A tyrosine on one of the target's helices lay in the middle of the site, where the starting nanobody met it with both CDR1 and CDR3. The target was a NIPSNAP domain-containing protein from an unclassified Deinococcus. All structures described here were computed, as were the effects on binding, and none has been checked by experiment.

Target sequence: MIVVRNIFQLHFGKAKEALPLLKEMAALSPEGSARILADVTGSFYTMVLEITVADMADLETQYRAEVGNPAWSPLYARFTPLVLAGSREIFRIVD

Starting nanobody (VHH), numbered sequentially along the chain: DVQLVESGGGSVQAGGSLRLSCAASGRTSGIDLMAWFRQAPGKEREFVVAIVTINGIPSYADSVKGRFTISVDNAKDTVYLQMNSLKPEDTAVYYCAAVRGWFGGSSFRPYWGLGTQVTVSS

Predicted structure:
């Protein structure tokens, strides 16, 4: 299993606008595979979309299914202008 | 590292048509979404249409459904917006945007064109 963290630094004051869009995008993922984290400490206006999948091949399969959903592109197109910067971190779950 | 150049804007009477183009150049690999936004004076920039470049699936704002059609020419890295049955409320600066895919890059910031003016008179 791997955990993918999409880390978004939002423009100042944009969290109220960004959060509903990010929630709708997370809802397009398989049930139970996604969650949203926000900063408690560290850089203000940080949101994380965390996705758990089996491996890198399944990640690509899930991405292709998501972009095939007509609901995805309007959400993504409206969300990304609110993002100042982003990064992606991928971890293997060690059992 | 991506540059977007819009063209095809202009003035038309209500009920008329225009065709916008957005040519992408530079480091275009990994761009999975192209979109059009518009901004009327004193208003927020609003979503018009997007197309997923890897599968050609478009999504339209409700205000333009049935009147606007987006298409992509991947060989030329160009998207087109055919705007039919234009209304005065379509008057705006139209901006092209390009976004790298969710997993194709390290930045989620969109690339923007400079915009092209569309004016629809009654």
């Amino acid at each position: 299993m791997i955990v993918v963290r999409n880390i978004f630094q939002l423009h100042f004051g944009k969290a109220k606008e960004a959060l509903p869009l990010l929630k709708e995008m997370a809802a397009l993922s398989p049930e139970g595979s996604a969650r949203i984290l926000a900063d408690v400490t560290g850089s203000f206006y940080t949101m994380v979309l965390e996705i758990t999948v089996a491996d890198m091949a399944d990640l690509e399969t899930q991405y292709r299914a998501e972009v095939g959903n007509p609901a995805w592109s309007p959400l993504y197109a409206r969300f990304t202008p609110l993002v100042l910067a982003g990064s992606r971190e991928i971890f293997r779950i060690v059992d | 590292d991506v540059q977007l150049v819009e063209s095809g804007g202009g003035s038309v009477q209500a009920g008329g048509s225009l065709r916008l183009s957005c040519a992408a150049s530079g480091r275009t690999s990994g761009i999975d979404l192209m979109a059009w936004f518009r901004q009327a004076p004193g208003k927020e920039r609003e979503f018009v249409v997007a197309i997923v470049t890897i599968n050609g699936i478009p999504s339209y704002a409700d205000s333009v459904k049935g009147r606007f059609t987006i298409s992509v020419d991947n060989a030329k890295d160009t998207v087109y917006l055919q705007m039919n049955s234009l209304k005065p409320e379509d008057t705006a600066v139209y901006y092209c945007a390009a976004v790298r895919g969710w997993f194709g890059g390290s930045s989620f910031r969109p690339y923007w064109g400079l915009g092209t003016q569309v004016t629809v008179s009654s």

That tyrosine, Y76, belonged to a helical surface running from about Y63 to P81, bordered by strands carrying F8, G86 and R88. Each variant was made from the current lead, initially the starting design, and compared with it.

## Variant 1: CDR3 side chains

G101N, W102I and F108Y together reduced predicted binding. The binder's W102 had spanned target F8, M25, L49, Y63 and Y76 and made a backbone hydrogen bond to R88, whereas isoleucine reached only Y76. Y108 added a hydrogen bond to R88, and N101 found no stable partner. Lost nonpolar contact may have contributed, but no mutation was isolated.

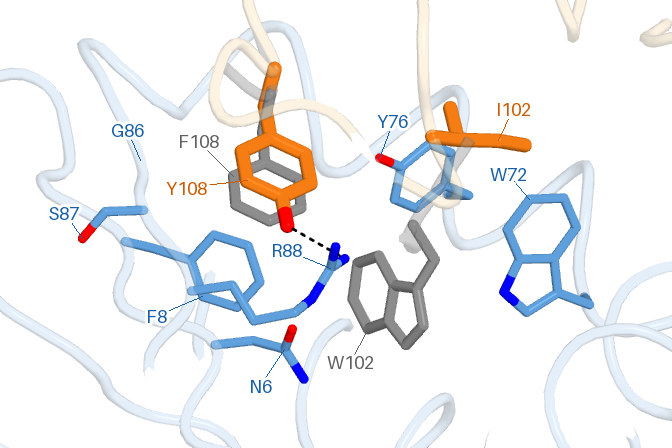
F108Y and W102I near target F8, Y76 and R88, with old side chains gray, new ones orange and target residues blue. In every panel, a dashed line is a polar contact in that particular model; a bond that most other predictions lack is treated as absent in the text.

## Variant 2: Tryptophans in CDR2

V52W with I54W was strongly disfavored by the calculation. The original side chains had rested against target Y63, V67 and W72, but the variant could not be placed reliably. The indole rings may have been too bulky for this helical surface.

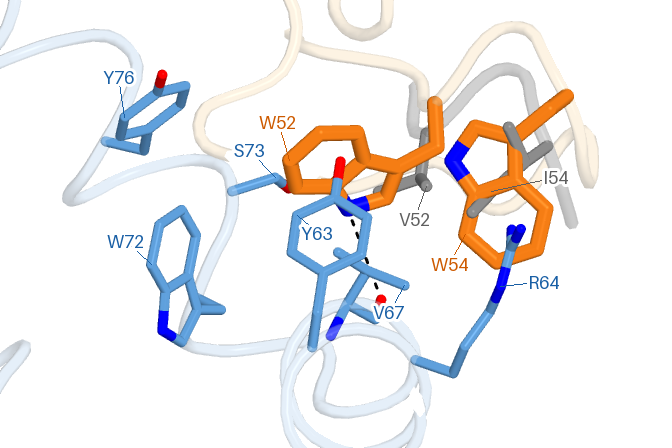
V52W and I54W beside target Y63, V67 and W72.

## Variant 3: Tryptophan at 110

P110W scored below the current lead. Tryptophan kept this CDR3 position's contacts with target T80 and P81 and added hydrogen bonds to the T80 and V83 backbone. Elsewhere, CDR2 contacts shifted, and framework F37 and F47 lost target A77 and P74, respectively, suggesting that the larger ring displaced the binder.

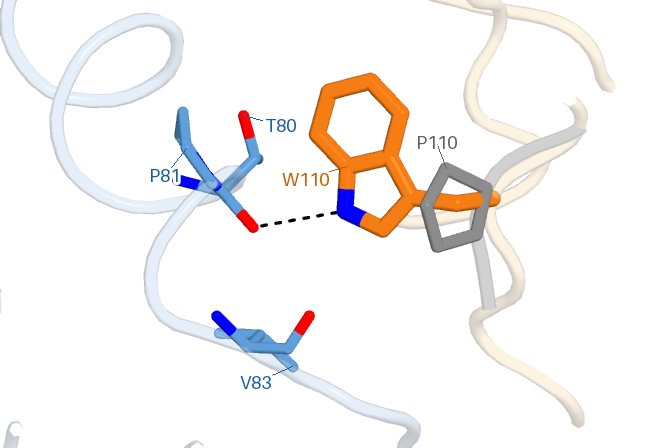
P110W near target T80, P81 and V83, with the old binder laid onto the new pose.

## Variant 4: Positions 103 and 106

F103Y with S106D improved predicted binding. In CDR3, F103 had touched target L59 and Y63. Tyrosine kept Y63, lay against E60 and hydrogen-bonded to its backbone, while D106 only grazed G86. The new bond was a plausible but unproven cause, and both mutations were carried forward.

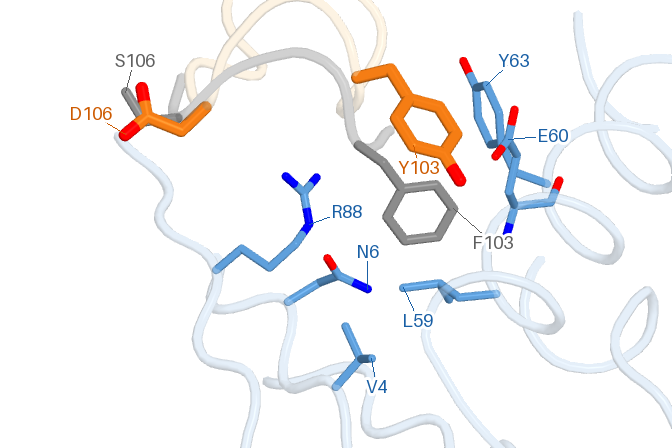
F103Y and S106D with target L59, E60, Y63 and R88.

## Variant 5: Positions 57 and 103

Combining I57V and Y103F gave a predicted loss. In CDR2, the shorter valine no longer reached target G68, while phenylalanine kept Y63 but gave up the contact and hydrogen bond with E60. Either change could have been responsible.

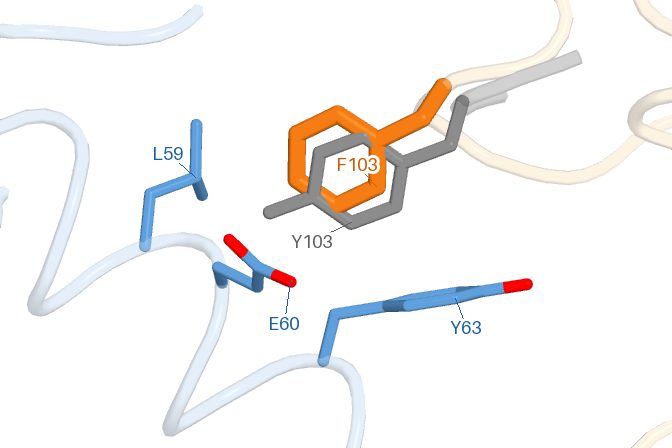
Y103F beside target L59, E60 and Y63.

## Variant 6: Lysine at 57

With I57K alone, predicted affinity decreased. Lysine only brushed target G68, and the binder's V52 lost V67. Glycine leaves the backbone exposed, and isoleucine probably covered it better than a flexible, charged chain or the shorter valine.

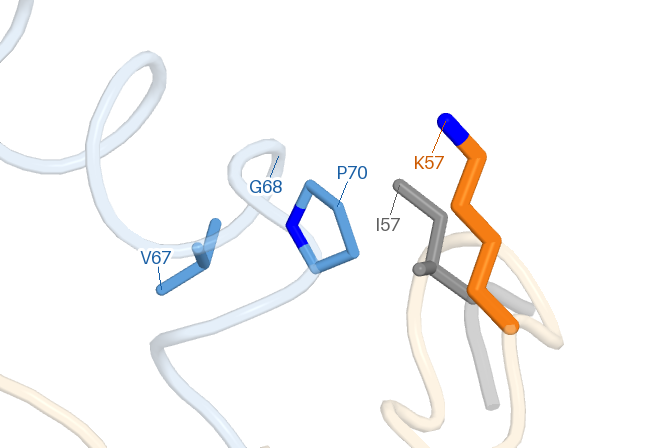
I57K near target V67, G68 and P70.

## Variant 7: Valine at 50

A50V was favored by the calculation and became the current lead. At this CDR2 position, alanine had touched only target S73, while valine also reached P74 and A77. Its added methyl groups apparently filled space against the helix, outweighing contacts lost by the binder's L33 and F37 and the approach of its E44 to the like-charged target E17.

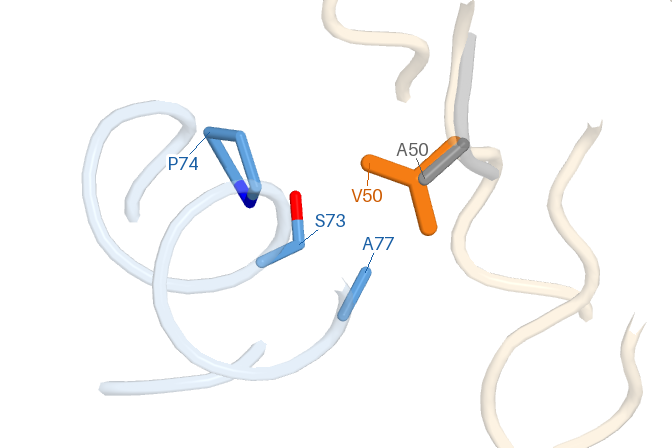
A50V against target S73, P74 and A77.

## Variant 8: Methionine and leucine in CDR3

Y103M with F108L scored below the current lead. M103 lost target E60 and only skimmed R88. L108 retained F8 and G86 but not S87 and R88, which phenylalanine had also covered. A flat ring may have suited the strands better, although the effects were not separated.

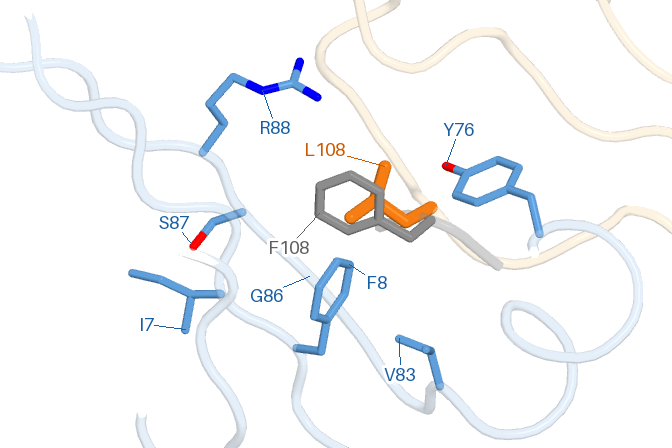
F108L among target F8, G86, S87 and R88.

## Variant 9: Phenylalanine at 110

P110F brought a large predicted loss. Phenylalanine touched target T80 and P81 just as proline had, so the contacts offered no explanation. Since tryptophan had also been disfavored, proline's compactness or its restraint on the CDR3 backbone probably mattered.

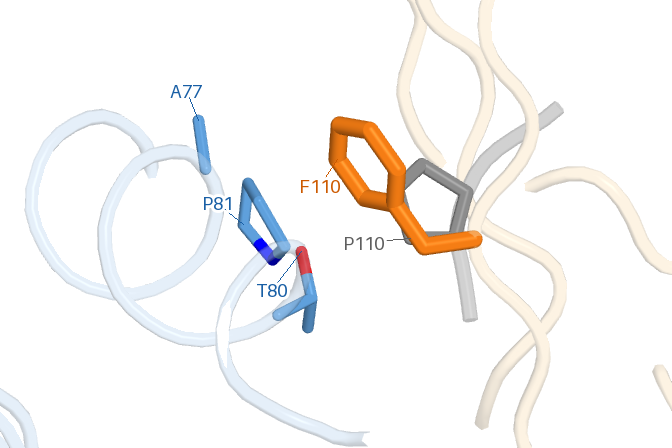
P110F beside target A77, T80 and P81.

## Variant 10: Positions 50 and 102

V50A with W102G reduced predicted binding. Alanine surrendered valine's close fit against target S73, P74 and A77. Glycine lost the packing that W102 by then made with V4, L59, Y63 and R88, along with its backbone bond to R88. A new hydrogen bond from the binder's D32 to target Y76 evidently did not compensate.

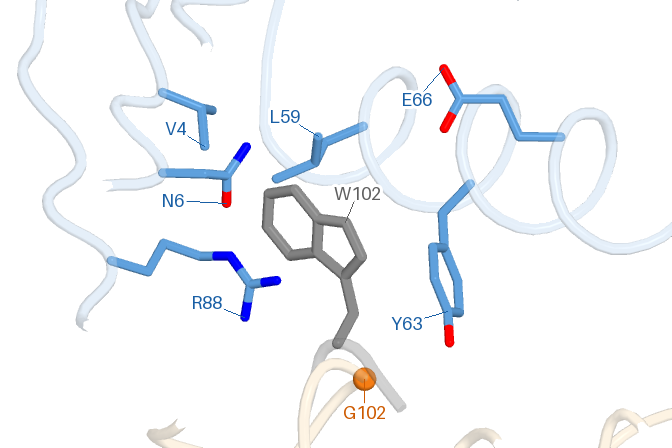
W102G near target V4, L59, Y63 and R88.

## Variant 11: CDR1 and CDR3

A35Q, G105P and S107D together scored far below the current lead. Q35 pressed more closely on target A77, P105 lost a faint contact with R88, and D107 kept the backbone bond to G86 while adding contact with A85 and G86. These changes did not explain the drop, though proline may have strained the loop.

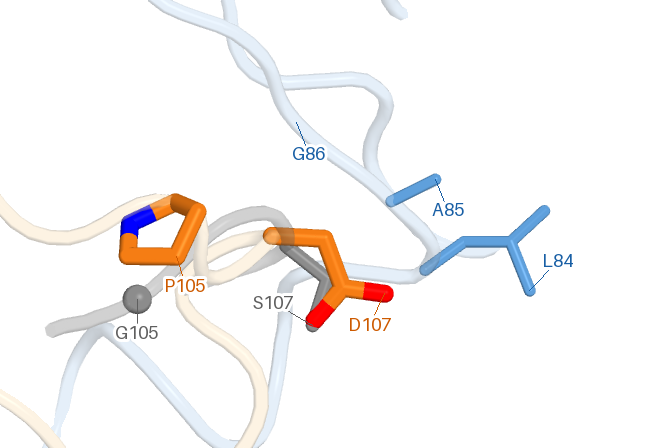
S107D and G105P beside target L84, A85 and G86.

## Variant 12: Isoleucine at 33

L33I left predicted binding essentially unchanged and was not kept. This CDR1 residue stayed against target Y76 while trading W72 for A77, suggesting that either aliphatic shape served.

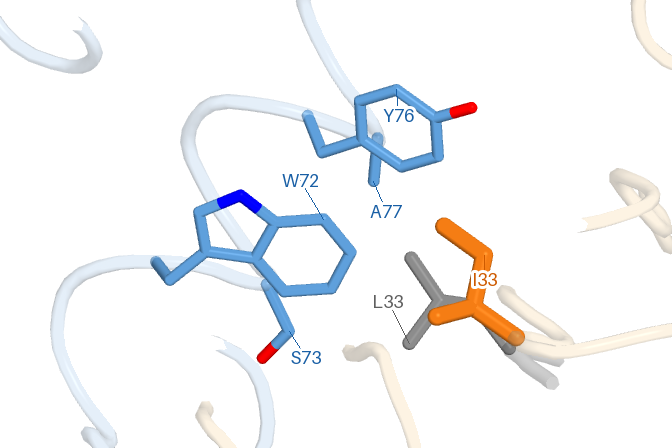
L33I near target W72, Y76 and A77.

## Variant 13: Glutamate at 102

W102E scored about level with the current lead, which was retained. Glutamate made only glancing contact with target Y63 and R88, losing tryptophan's packing and backbone bond. Attraction to the arginine may have compensated. The indole was apparently dispensable, which cautioned against blaming variants 1 and 10 on its removal alone.

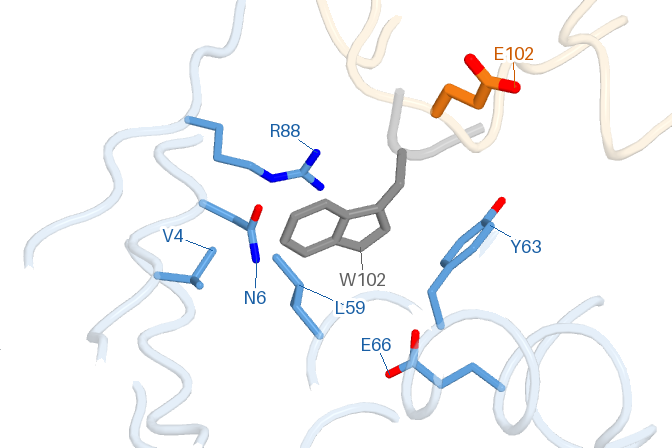
W102E near target L59, Y63, E66 and R88.

## Variant 14: Phenylalanine at 103

Y103F alone made no clear difference to predicted affinity, and tyrosine stayed. Phenylalanine kept target E60 and added Y63. The hydroxyl thus seemed unimportant in this background, pointing tentatively to I57V as the cost in variant 5.

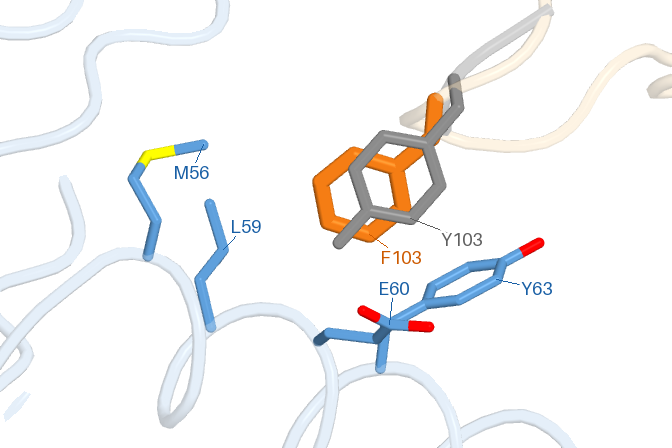
Y103F with target M56, L59, E60 and Y63.

## Variant 15: Positions 50, 55 and 103

With V50A, N55S and Y103F, predicted affinity decreased sharply. Alanine again loosened contact with target S73, P74 and A77, and serine lost the hydrogen bond from N55 to the target's V67 backbone. F103 behaved as it had alone, so the CDR2 mutations were the likelier causes.

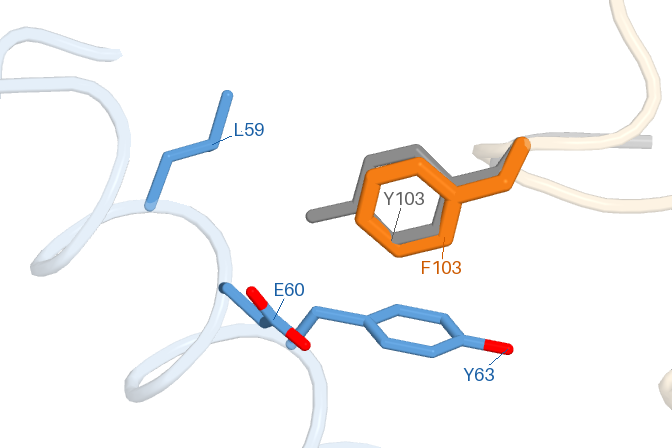
Y103F next to target L59, E60 and Y63.

## Variant 16: Positions 29 and 102

S29F with W102L produced a predicted gain, and both entered the current lead. Position 29 in CDR1 had no lasting target contact before or after. L102 lost target V4 but kept L59, Y63 and R88, and its backbone now bonded to Y63 as well as R88. The smaller side chain may have let CDR3 settle closer, though a role for F29 was not excluded.

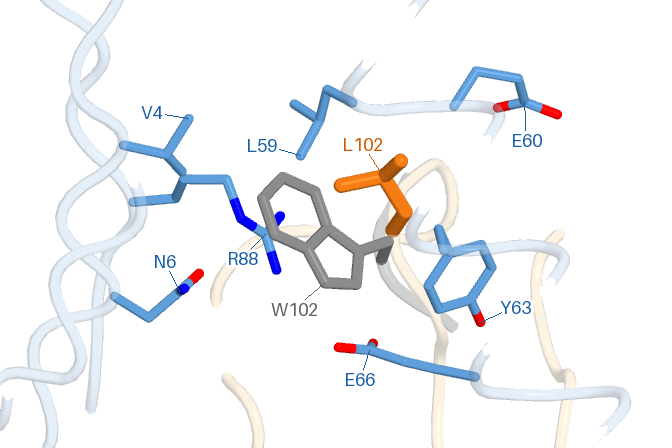
W102L among target V4, L59, Y63 and R88.

## Variant 17: Positions 55 and 103

N55Y with Y103F left predicted binding about the same, and neither was adopted. Y55 exchanged the hydrogen bond to target V67 for packing against V67 and G68. F103 lost a hydrogen bond to E60 but gained contact with Y63. Nonpolar contact may have offset the missing bonds.

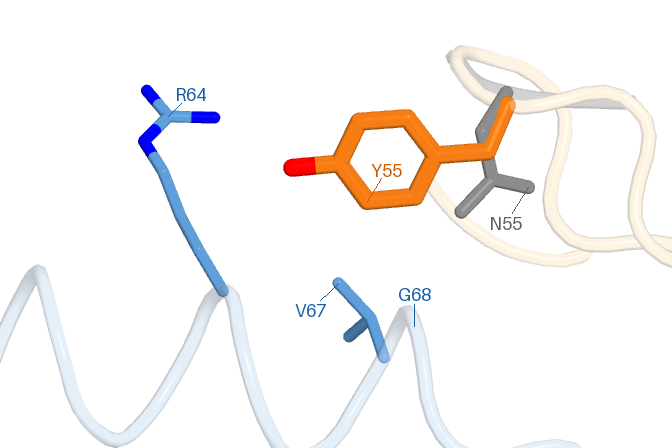
N55Y beside target R64, V67 and G68.

## Variant 18: Positions 104, 106 and 107

G104S, D106A and S107N together were favored by the calculation and were kept. Neither S104 nor N107 held a target contact, and A106 lost the packing and backbone bond that D106 had made with target S87. Elsewhere, binder L33, I57 and L102 gained target A77, P70 and Y76, respectively, while L33 and L102 shed other contacts. The mutated residues' own contacts did not explain the gain, which may have reflected a change in loop shape.

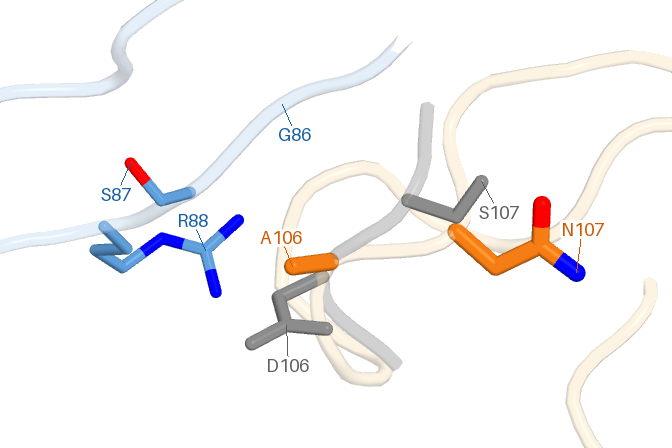
D106A and S107N near target G86, S87 and R88.

## The resulting design

Variant 18 was the best design overall, scoring far above the start with a confidently predicted interface. It differed from the start by S29F, A50V, W102L, F103Y, G104S, S106A and S107N.

Final sequence: DVQLVESGGGSVQAGGSLRLSCAASGRTFGIDLMAWFRQAPGKEREFVVVIVTINGIPSYADSVKGRFTISVDNAKDTVYLQMNSLKPEDTAVYYCAAVRGLYSGANFRPYWGLGTQVTVSS

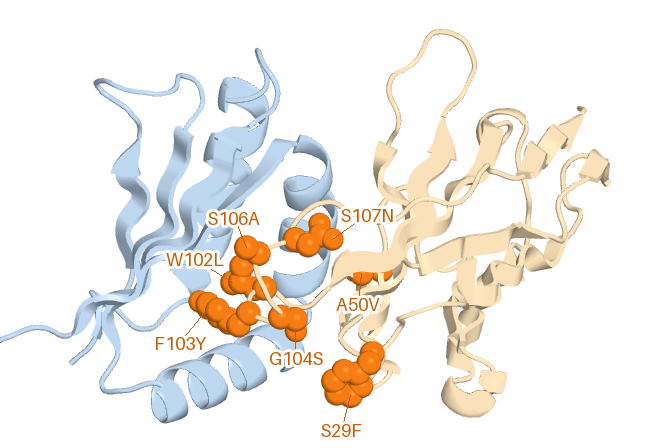
The whole final complex, with the target pale blue, the binder pale orange and side chains that differ from the start as orange spheres.

## What the target asked of a binder

On the helical surface, the predictions favored close-fitting nonpolar side chains. Binder V50, the only substitution favored on its own, covered target S73, P74 and A77 alongside F47. Leucine or isoleucine at 33 met Y76, V52 met V67, I57 covered G68, and compact P110 sat against T80 and P81.

Toward the strands, the favored CDR3 placed L102 against target Y63 and Y76, with backbone bonds to Y63 and R88, although position 102 had also tolerated glutamate. An aromatic ring at 103, with or without a hydroxyl, suited the region around Y63, and F108 covered F8 and G86.

The predictions argued against aromatic residues at 110, lysine at 57 and paired tryptophans at 52 and 54. More tentatively, they disfavored shrinking positions 50 and 57, replacing both rings at 103 and 108, and combining Q35, P105 and D107. Added hydrogen bonds were not in themselves a reliable route to higher predicted affinity.